Designing a minibinder against NrfG

The target is the formate-dependent nitrite reductase complex NrfG subunit from Shimwellia blattae.

Target sequence: MGKRWRCVFRGAAVMLVAGYLLVPRWQAVRQEQQRLMTPADELAGLQQKIQADPQNGALWALLGEYYLWRNAYGPALQAYRQALNTGEAPAQYYAALATVLYYQAGQQMTPAARTMLNRALELDPQEVTALMLQASSAFMQADYPQAIVLWQQILDTHSARINSRQIVDAINMARLMSTAQPAQSRTD

Starting binder: MAVERLKRLLRELKEADEAAAREGDTPASRRRRLLLKGQILNTEVMISVEEAQHREWRGEPPD

Predicted structure:
Amino acid sequence: MGKRWRCVFRGAAVMLVAGYLLVPRWQAVRQEQQRLMTPADELAGLQQKIQADPQNGALWALLGEYYLWRNAYGPALQAYRQALNTGEAPAQYYAALATVLYYQAGQQMTPAARTMLNRALELDPQEVTALMLQASSAFMQADYPQAIVLWQQILDTHSARINSRQIVDAINMARLMSTAQPAQSRTD
Amino acid sequence: MAVERLKRLLRELKEADEAAAREGDTPASRRRRLLLKGQILNTEVMISVEEAQHREWRGEPPD
Repeated sequence: MGKRWRCVFRGAAVMLVAGYLLVPRWQAVRQEQQRLMTPADELAGLQQKIQADPQNGALWALLGEYYLWRNAYGPALQAYRQALNTGEAPAQYYAALATVLYYQAGQQMTPAARTMLNRALELDPQEVTALMLQASSAFMQADYPQAIVLWQQILDTHSARINSRQIVDAINMARLMSTAQPAQSRTD
Repeated sequence: MAVERLKRLLRELKEADEAAAREGDTPASRRRRLLLKGQILNTEVMISVEEAQHREWRGEPPD
């Protein structure tokens, strides 16, 4: 009654037994090769692809992400600028560039970072990375009403990149901080 | 790594919040702790977004 998949296993078992003796050795060789790949090997492979197709903005953006993840902000900026120079760039490249500039400045919305952020939002008003950067900057400047508006907009994108509970918690914290601010009444 | 800098900031903010807690329960201490808790949460949000973006750029499935 609960054995309807045994016939499939009989044929697969024969193949699995033969592969059981050979496949583990081939998989071990593949795993060893993957373990031997270094960040330098990844970079060399990416550079080789770029040399073969230098007008591919996506390859330059991958190089920028490689450097950004490794805190190499200077090379990251150069790579993203090349991605923009290969043609029409999507909003996410401008948002990534804004992010690099923001962190390079010690989490400050410099004029350069602001310019790239604005370009991203002009191209896609719901670009999630740009909205998150904008919301975080507003929150750090104690502009809690603006941070709440932006986090609500981010929730409304329904992006799979978003931890909705975490964003709701951030909204609730900003509301609490907004009511806890001293009345900055303009009694003047 | 960008995420590692954010995680270092997160540790520093948590340490500052703990230090503020040991200073006693005063209106100034409570205000400072509220600010620190807000900054902690904002930093945690940014870490989550950066990690999700990194997975997306490499074609990894979301968590």

All structures and binding outcomes here are computed predictions, untested by experiment.

1. Does E44N leave binding intact in the starting binder, our first template? Result: Yes, predicted binding is essentially untouched. Glutamate and asparagine at this helix 2 position both only graze target Q166, so there is probably little contact to lose. The template stays.

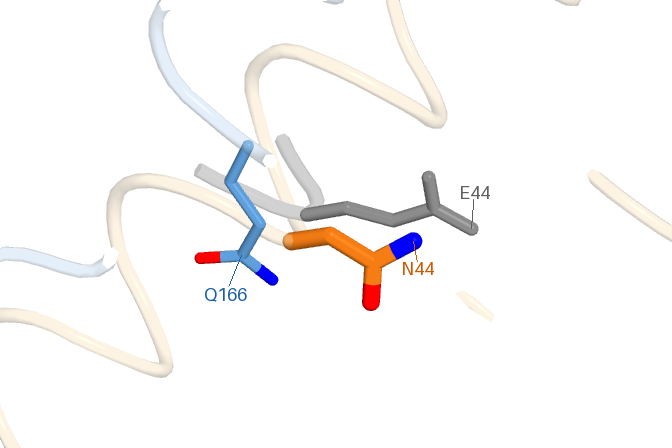
E44N beside target Q166, with the old side chain gray, the new one orange and target residues blue. Each close-up shows one of several predicted models, with close polar atoms joined by dashes; the text counts only contacts that most of the models share.

2. If Q39L/E50K were the only difference from the template, would binding remain the same? Result: No, it is predicted to fall sharply. In helix 2, Q39 rests against target M140, while E50 brushes target W69, T99 and Y103. The mutant removes a polar amide and reverses a charge, but it has no reliable pose, and neither edit can be singled out. Both are dropped.

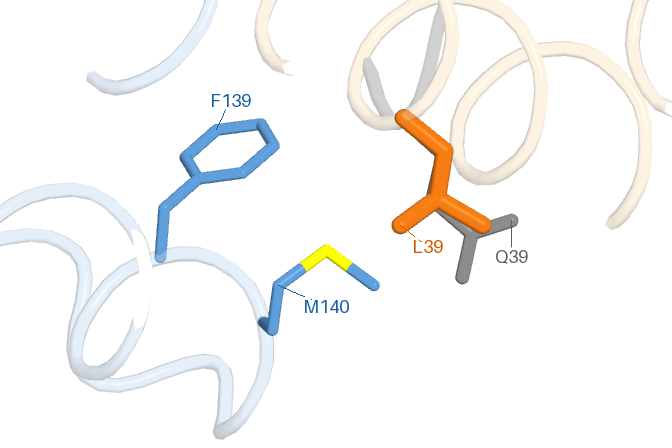
Q39L near target F139 and M140, overlaid on the template's pose.

3. After E44F/A52L, does binding go down? Result: Yes, steeply, in the prediction. Both helix 2 edits add hydrophobic bulk beside polar target residues: E44 skims Q166 and A52 lies against R161. Crowding is plausible, but the mutant's placement is too uncertain to tell. Neither edit is kept.

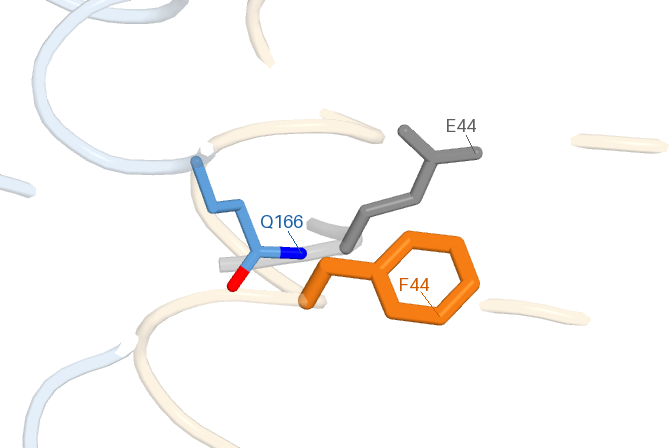
E44F near target Q166, overlaid on the template's pose.

4. Does L41W leave binding intact? Result: No, it severely impairs predicted binding. L41, in helix 2, fits against target D169 and M173. With tryptophan no dependable pose emerges, which suggests the space cannot take a large double ring. Leucine stays.

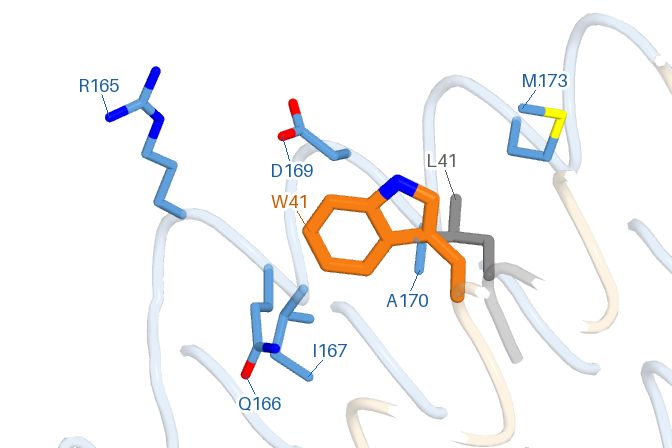
L41W among target R165, Q166, I167, D169, A170 and M173.

5. With L34I as the only difference, would binding remain the same? Result: No, it is expected to decrease. From helix 2, L34 nestles against a hydrophobic patch of target M173, L176 and M177, whereas isoleucine only grazes M177. The two are equal in size, so branching nearer the backbone probably spoils the reach. The template is unchanged.

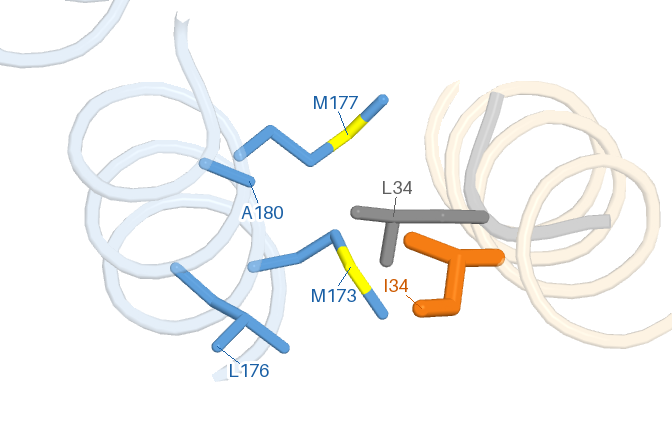
L34I beside target M173, L176, M177 and A180.

6. Does binding drop after N42V? Result: No, modelled binding stays about level. N42, in helix 2, hydrogen-bonds to target S136 and lies against both it and F139. Valine gives up the bond but extends the packing to target M140 and W151, which may compensate. The template keeps asparagine.

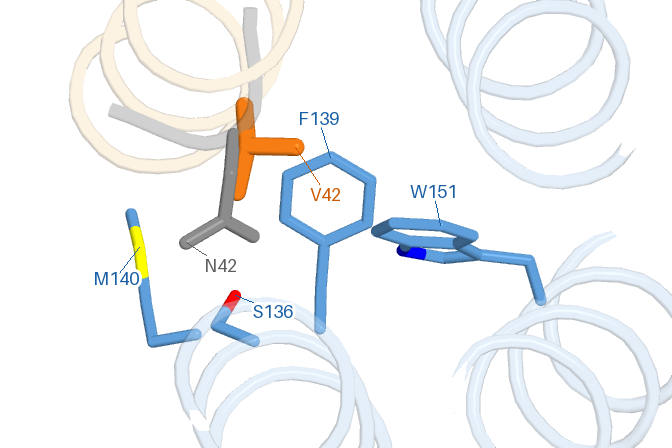
N42V with target S136, F139, M140 and W151.

7. Does E44K leave binding intact? Result: Yes, and it greatly improves predicted binding. Lysine, like glutamate, hardly meets target Q166. Elsewhere, binder R5 gains packing and a hydrogen bond with target Q107, while binder V3 and L6 leave target W69 and Y103. Since neutral asparagine changed little, the positive charge may matter, though the local contacts do not explain the gain. This mutant becomes the template.

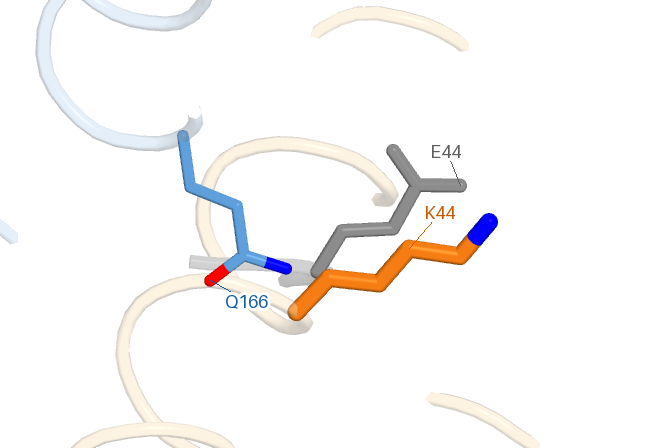
E44K beside target Q166.

8. If V3S were the only change, would binding remain the same? Result: No, it is predicted to increase. Neither residue at this N-terminal loop position holds a steady target contact, so the effect looks indirect. Binder R5 moves from target Q107 to Y103, and binder V45 and V49 pick up target I167 and T129, although binder S48 loses its hydrogen bond to target Q166. V3S joins the template.

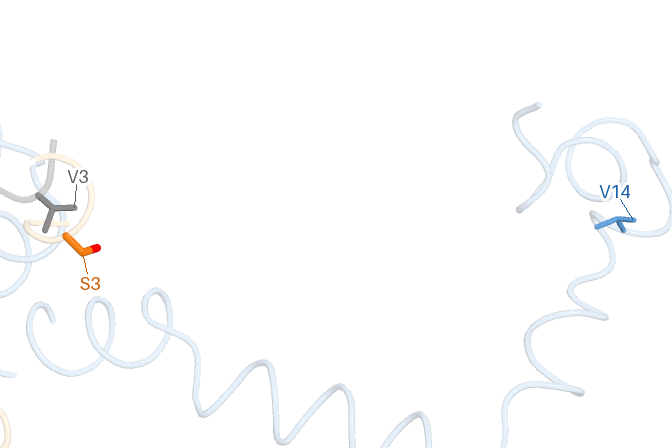
V3S shown with target V14.

9. After N42Y/M46L, does binding go down? Result: Yes, computed binding falls a long way. Tyrosine keeps the packing at target S136 and F139 and adds packing and a hydrogen bond with W151, but forfeits asparagine's bonds to the S136 side chain and backbone. One helical turn along, M46 lies across target M132, L133 and S136, whereas leucine merely brushes Y103 and M132. Either edit could be responsible, and both are discarded.

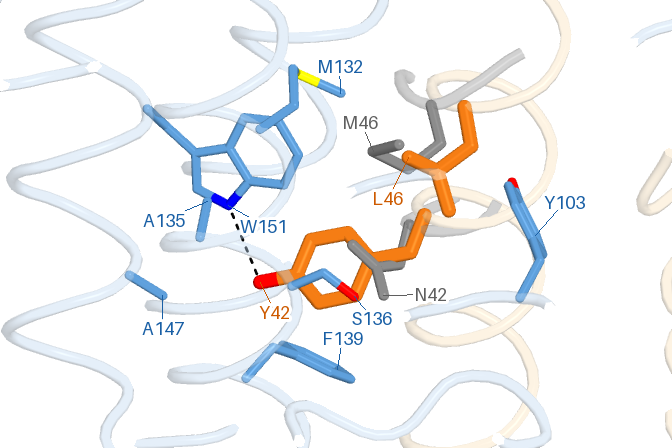
N42Y/M46L amid target Y103, M132, A135, S136, F139, A147 and W151.

10. Does K44E/V45P leave binding intact? Result: No, it badly impairs predicted binding, leaving no trustworthy pose. K44E undoes the earlier favorable edit near target Q166. V45 sits snugly against target M132, W151, Q166 and I167, and proline there could also distort helix 2. The two effects cannot be separated, and the template stands.

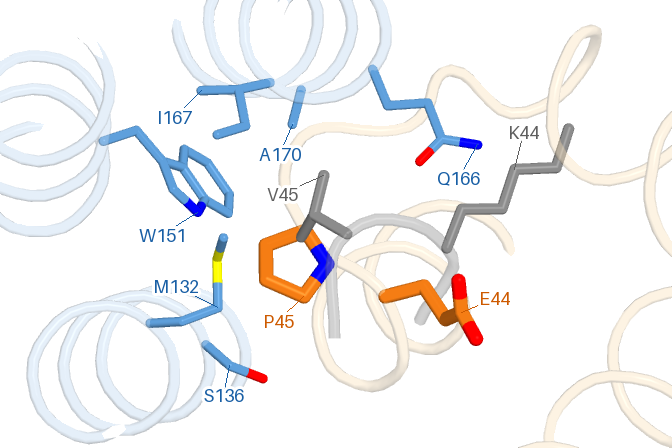
K44E/V45P near target M132, W151, Q166 and I167, overlaid on the template's pose.

11. With E50F alone, would binding remain the same? Result: No, the model has it decreasing. Glutamate lightly touches target W69 and Y103, while phenylalanine presses against L68 and T99. Binder M1 gains target L68 and Y103, and binder R5 trades target Y103 for a hydrogen bond to Q107. The ring may disturb the seating of the binder's N-terminus, so added packing need not help. E50 stays.

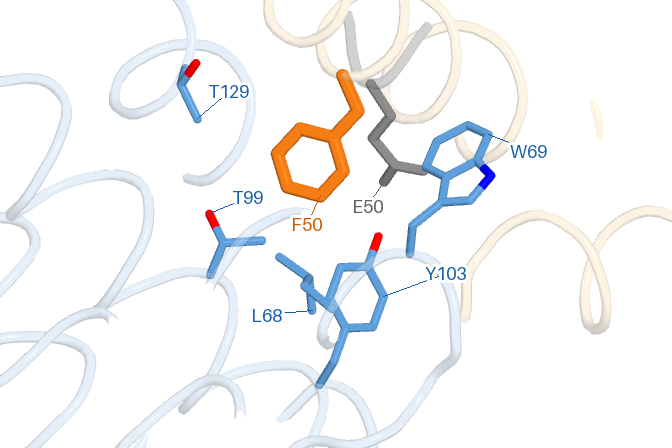
E50F among target L68, W69, T99, Y103 and T129.

12. Does binding drop after L34V/G38D? Result: Yes, predicted binding drops heavily, and the binder adopts a different pose. Valine meets target M140 in place of leucine's M173, L176 and M177. G38, also in helix 2, skims target F139, M173 and M177, whereas aspartate lies against M140 and hydrogen-bonds to Q107. A shorter side chain and a new charge may both suit this hydrophobic surface poorly. Neither is carried forward.

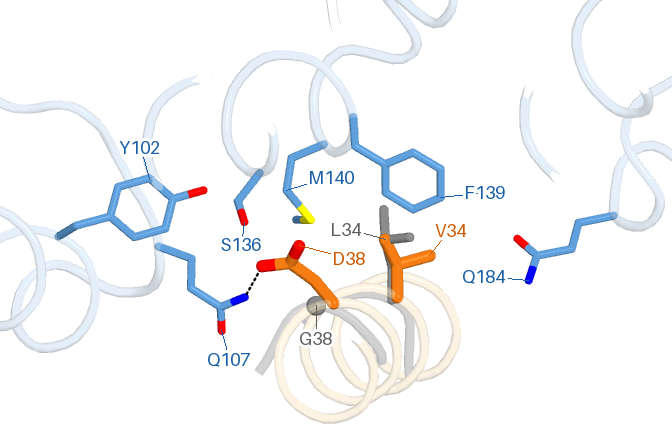
L34V/G38D with target Y102, Q107, S136, F139 and M140, the template overlaid on the mutant's pose.

13. Does R31E/H54R leave binding intact? Result: Yes, and it improves predicted binding. Both sit in helix 2, where position 31 has no lasting target contact either way. H54 rests on target W69; the longer, positive arginine also reaches L62 and E65, forming a salt bridge with the latter. Binder I47 and W57 gain target W69 and A58. The salt bridge is a plausible cause, but neither edit is tested alone. Both enter the template.

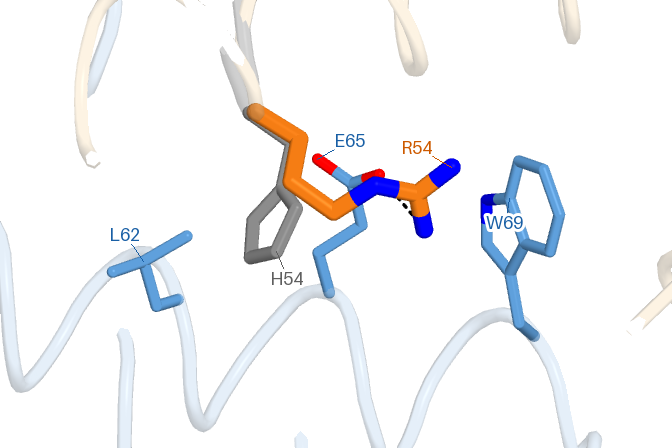
H54R with target L62, E65 and W69, the earlier binder overlaid on the mutant's pose.

14. If M46I were the only difference, would binding remain the same? Result: Yes, it is expected to stay about the same. Of methionine's target partners M132, L133 and S136, isoleucine retains only S136. Binder N42 also loses its bond to that serine's backbone, and binder V45 and V49 lose target W151 and M132. The contacts do not explain why this costs so little. The template keeps M46.

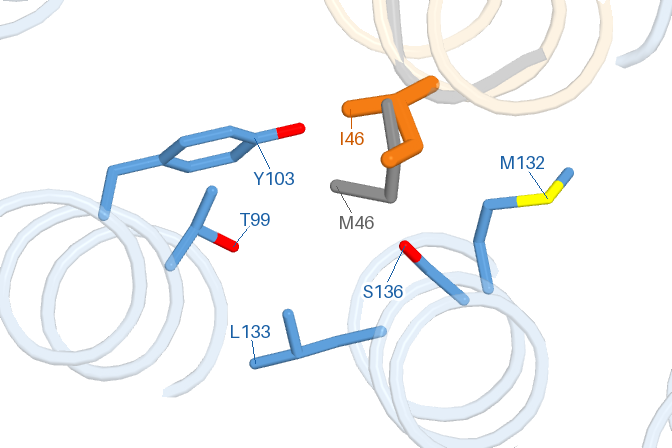
M46I near target T99, Y103, M132, L133 and S136.

15. After R5L/M46D, does binding go down? Result: Yes, predicted binding plunges, and the pose shifts. In helix 1, R5 lies against target L68 and Y103, while leucine meets Q107 instead. Aspartate replaces M46's packing with a hydrogen bond to target S136. Binder S3 and E4 lose their hold on target W69, and E4 also leaves R70. A charge beside hydrophobic M132 and L133 may be costly, but R5L could contribute too. Both are rejected.

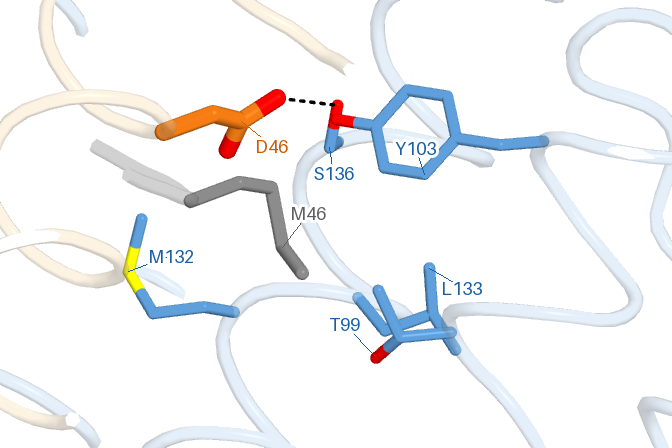
M46D near target T99, Y103, M132, L133 and S136.

The best design carries V3S/R31E/E44K/H54R. It has a confidently modelled interface and is predicted to bind far better than the starting binder.

Final binder: MASERLKRLLRELKEADEAAAREGDTPASRERRLLLKGQILNTKVMISVEEAQRREWRGEPPD

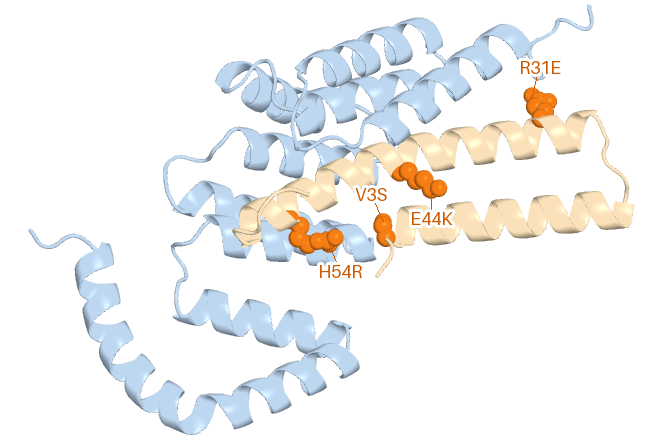
The final complex, with the target pale blue, the binder pale orange and side chains changed from the start as orange spheres.

The predictions favor a long helix 2 laying well-fitted hydrophobic side chains along the target: L34 and L35 at target M177, L41 at M173, and V45, M46 and V49 around M132. Binder position 42 accepts asparagine or valine, and 46 methionine or isoleucine. Further along, binder Q53 hydrogen-bonds to target T129 and R161, and W57 lies against target A58, A61, L62, Y80 and Y93. Binder R54, E56 and R58 pair with the opposite charges of target E65, R161 and E42, while binder residues 3 to 5 cover target L68, W69, R70 and Y103. Lysine at 44 and serine at 3 are favored despite little direct contact when introduced.

The predictions argue against isoleucine at 34, tryptophan at 41 and phenylalanine at 50. Proline at 45 and aspartate at 38 or 46 also look risky, though each appears only alongside another edit.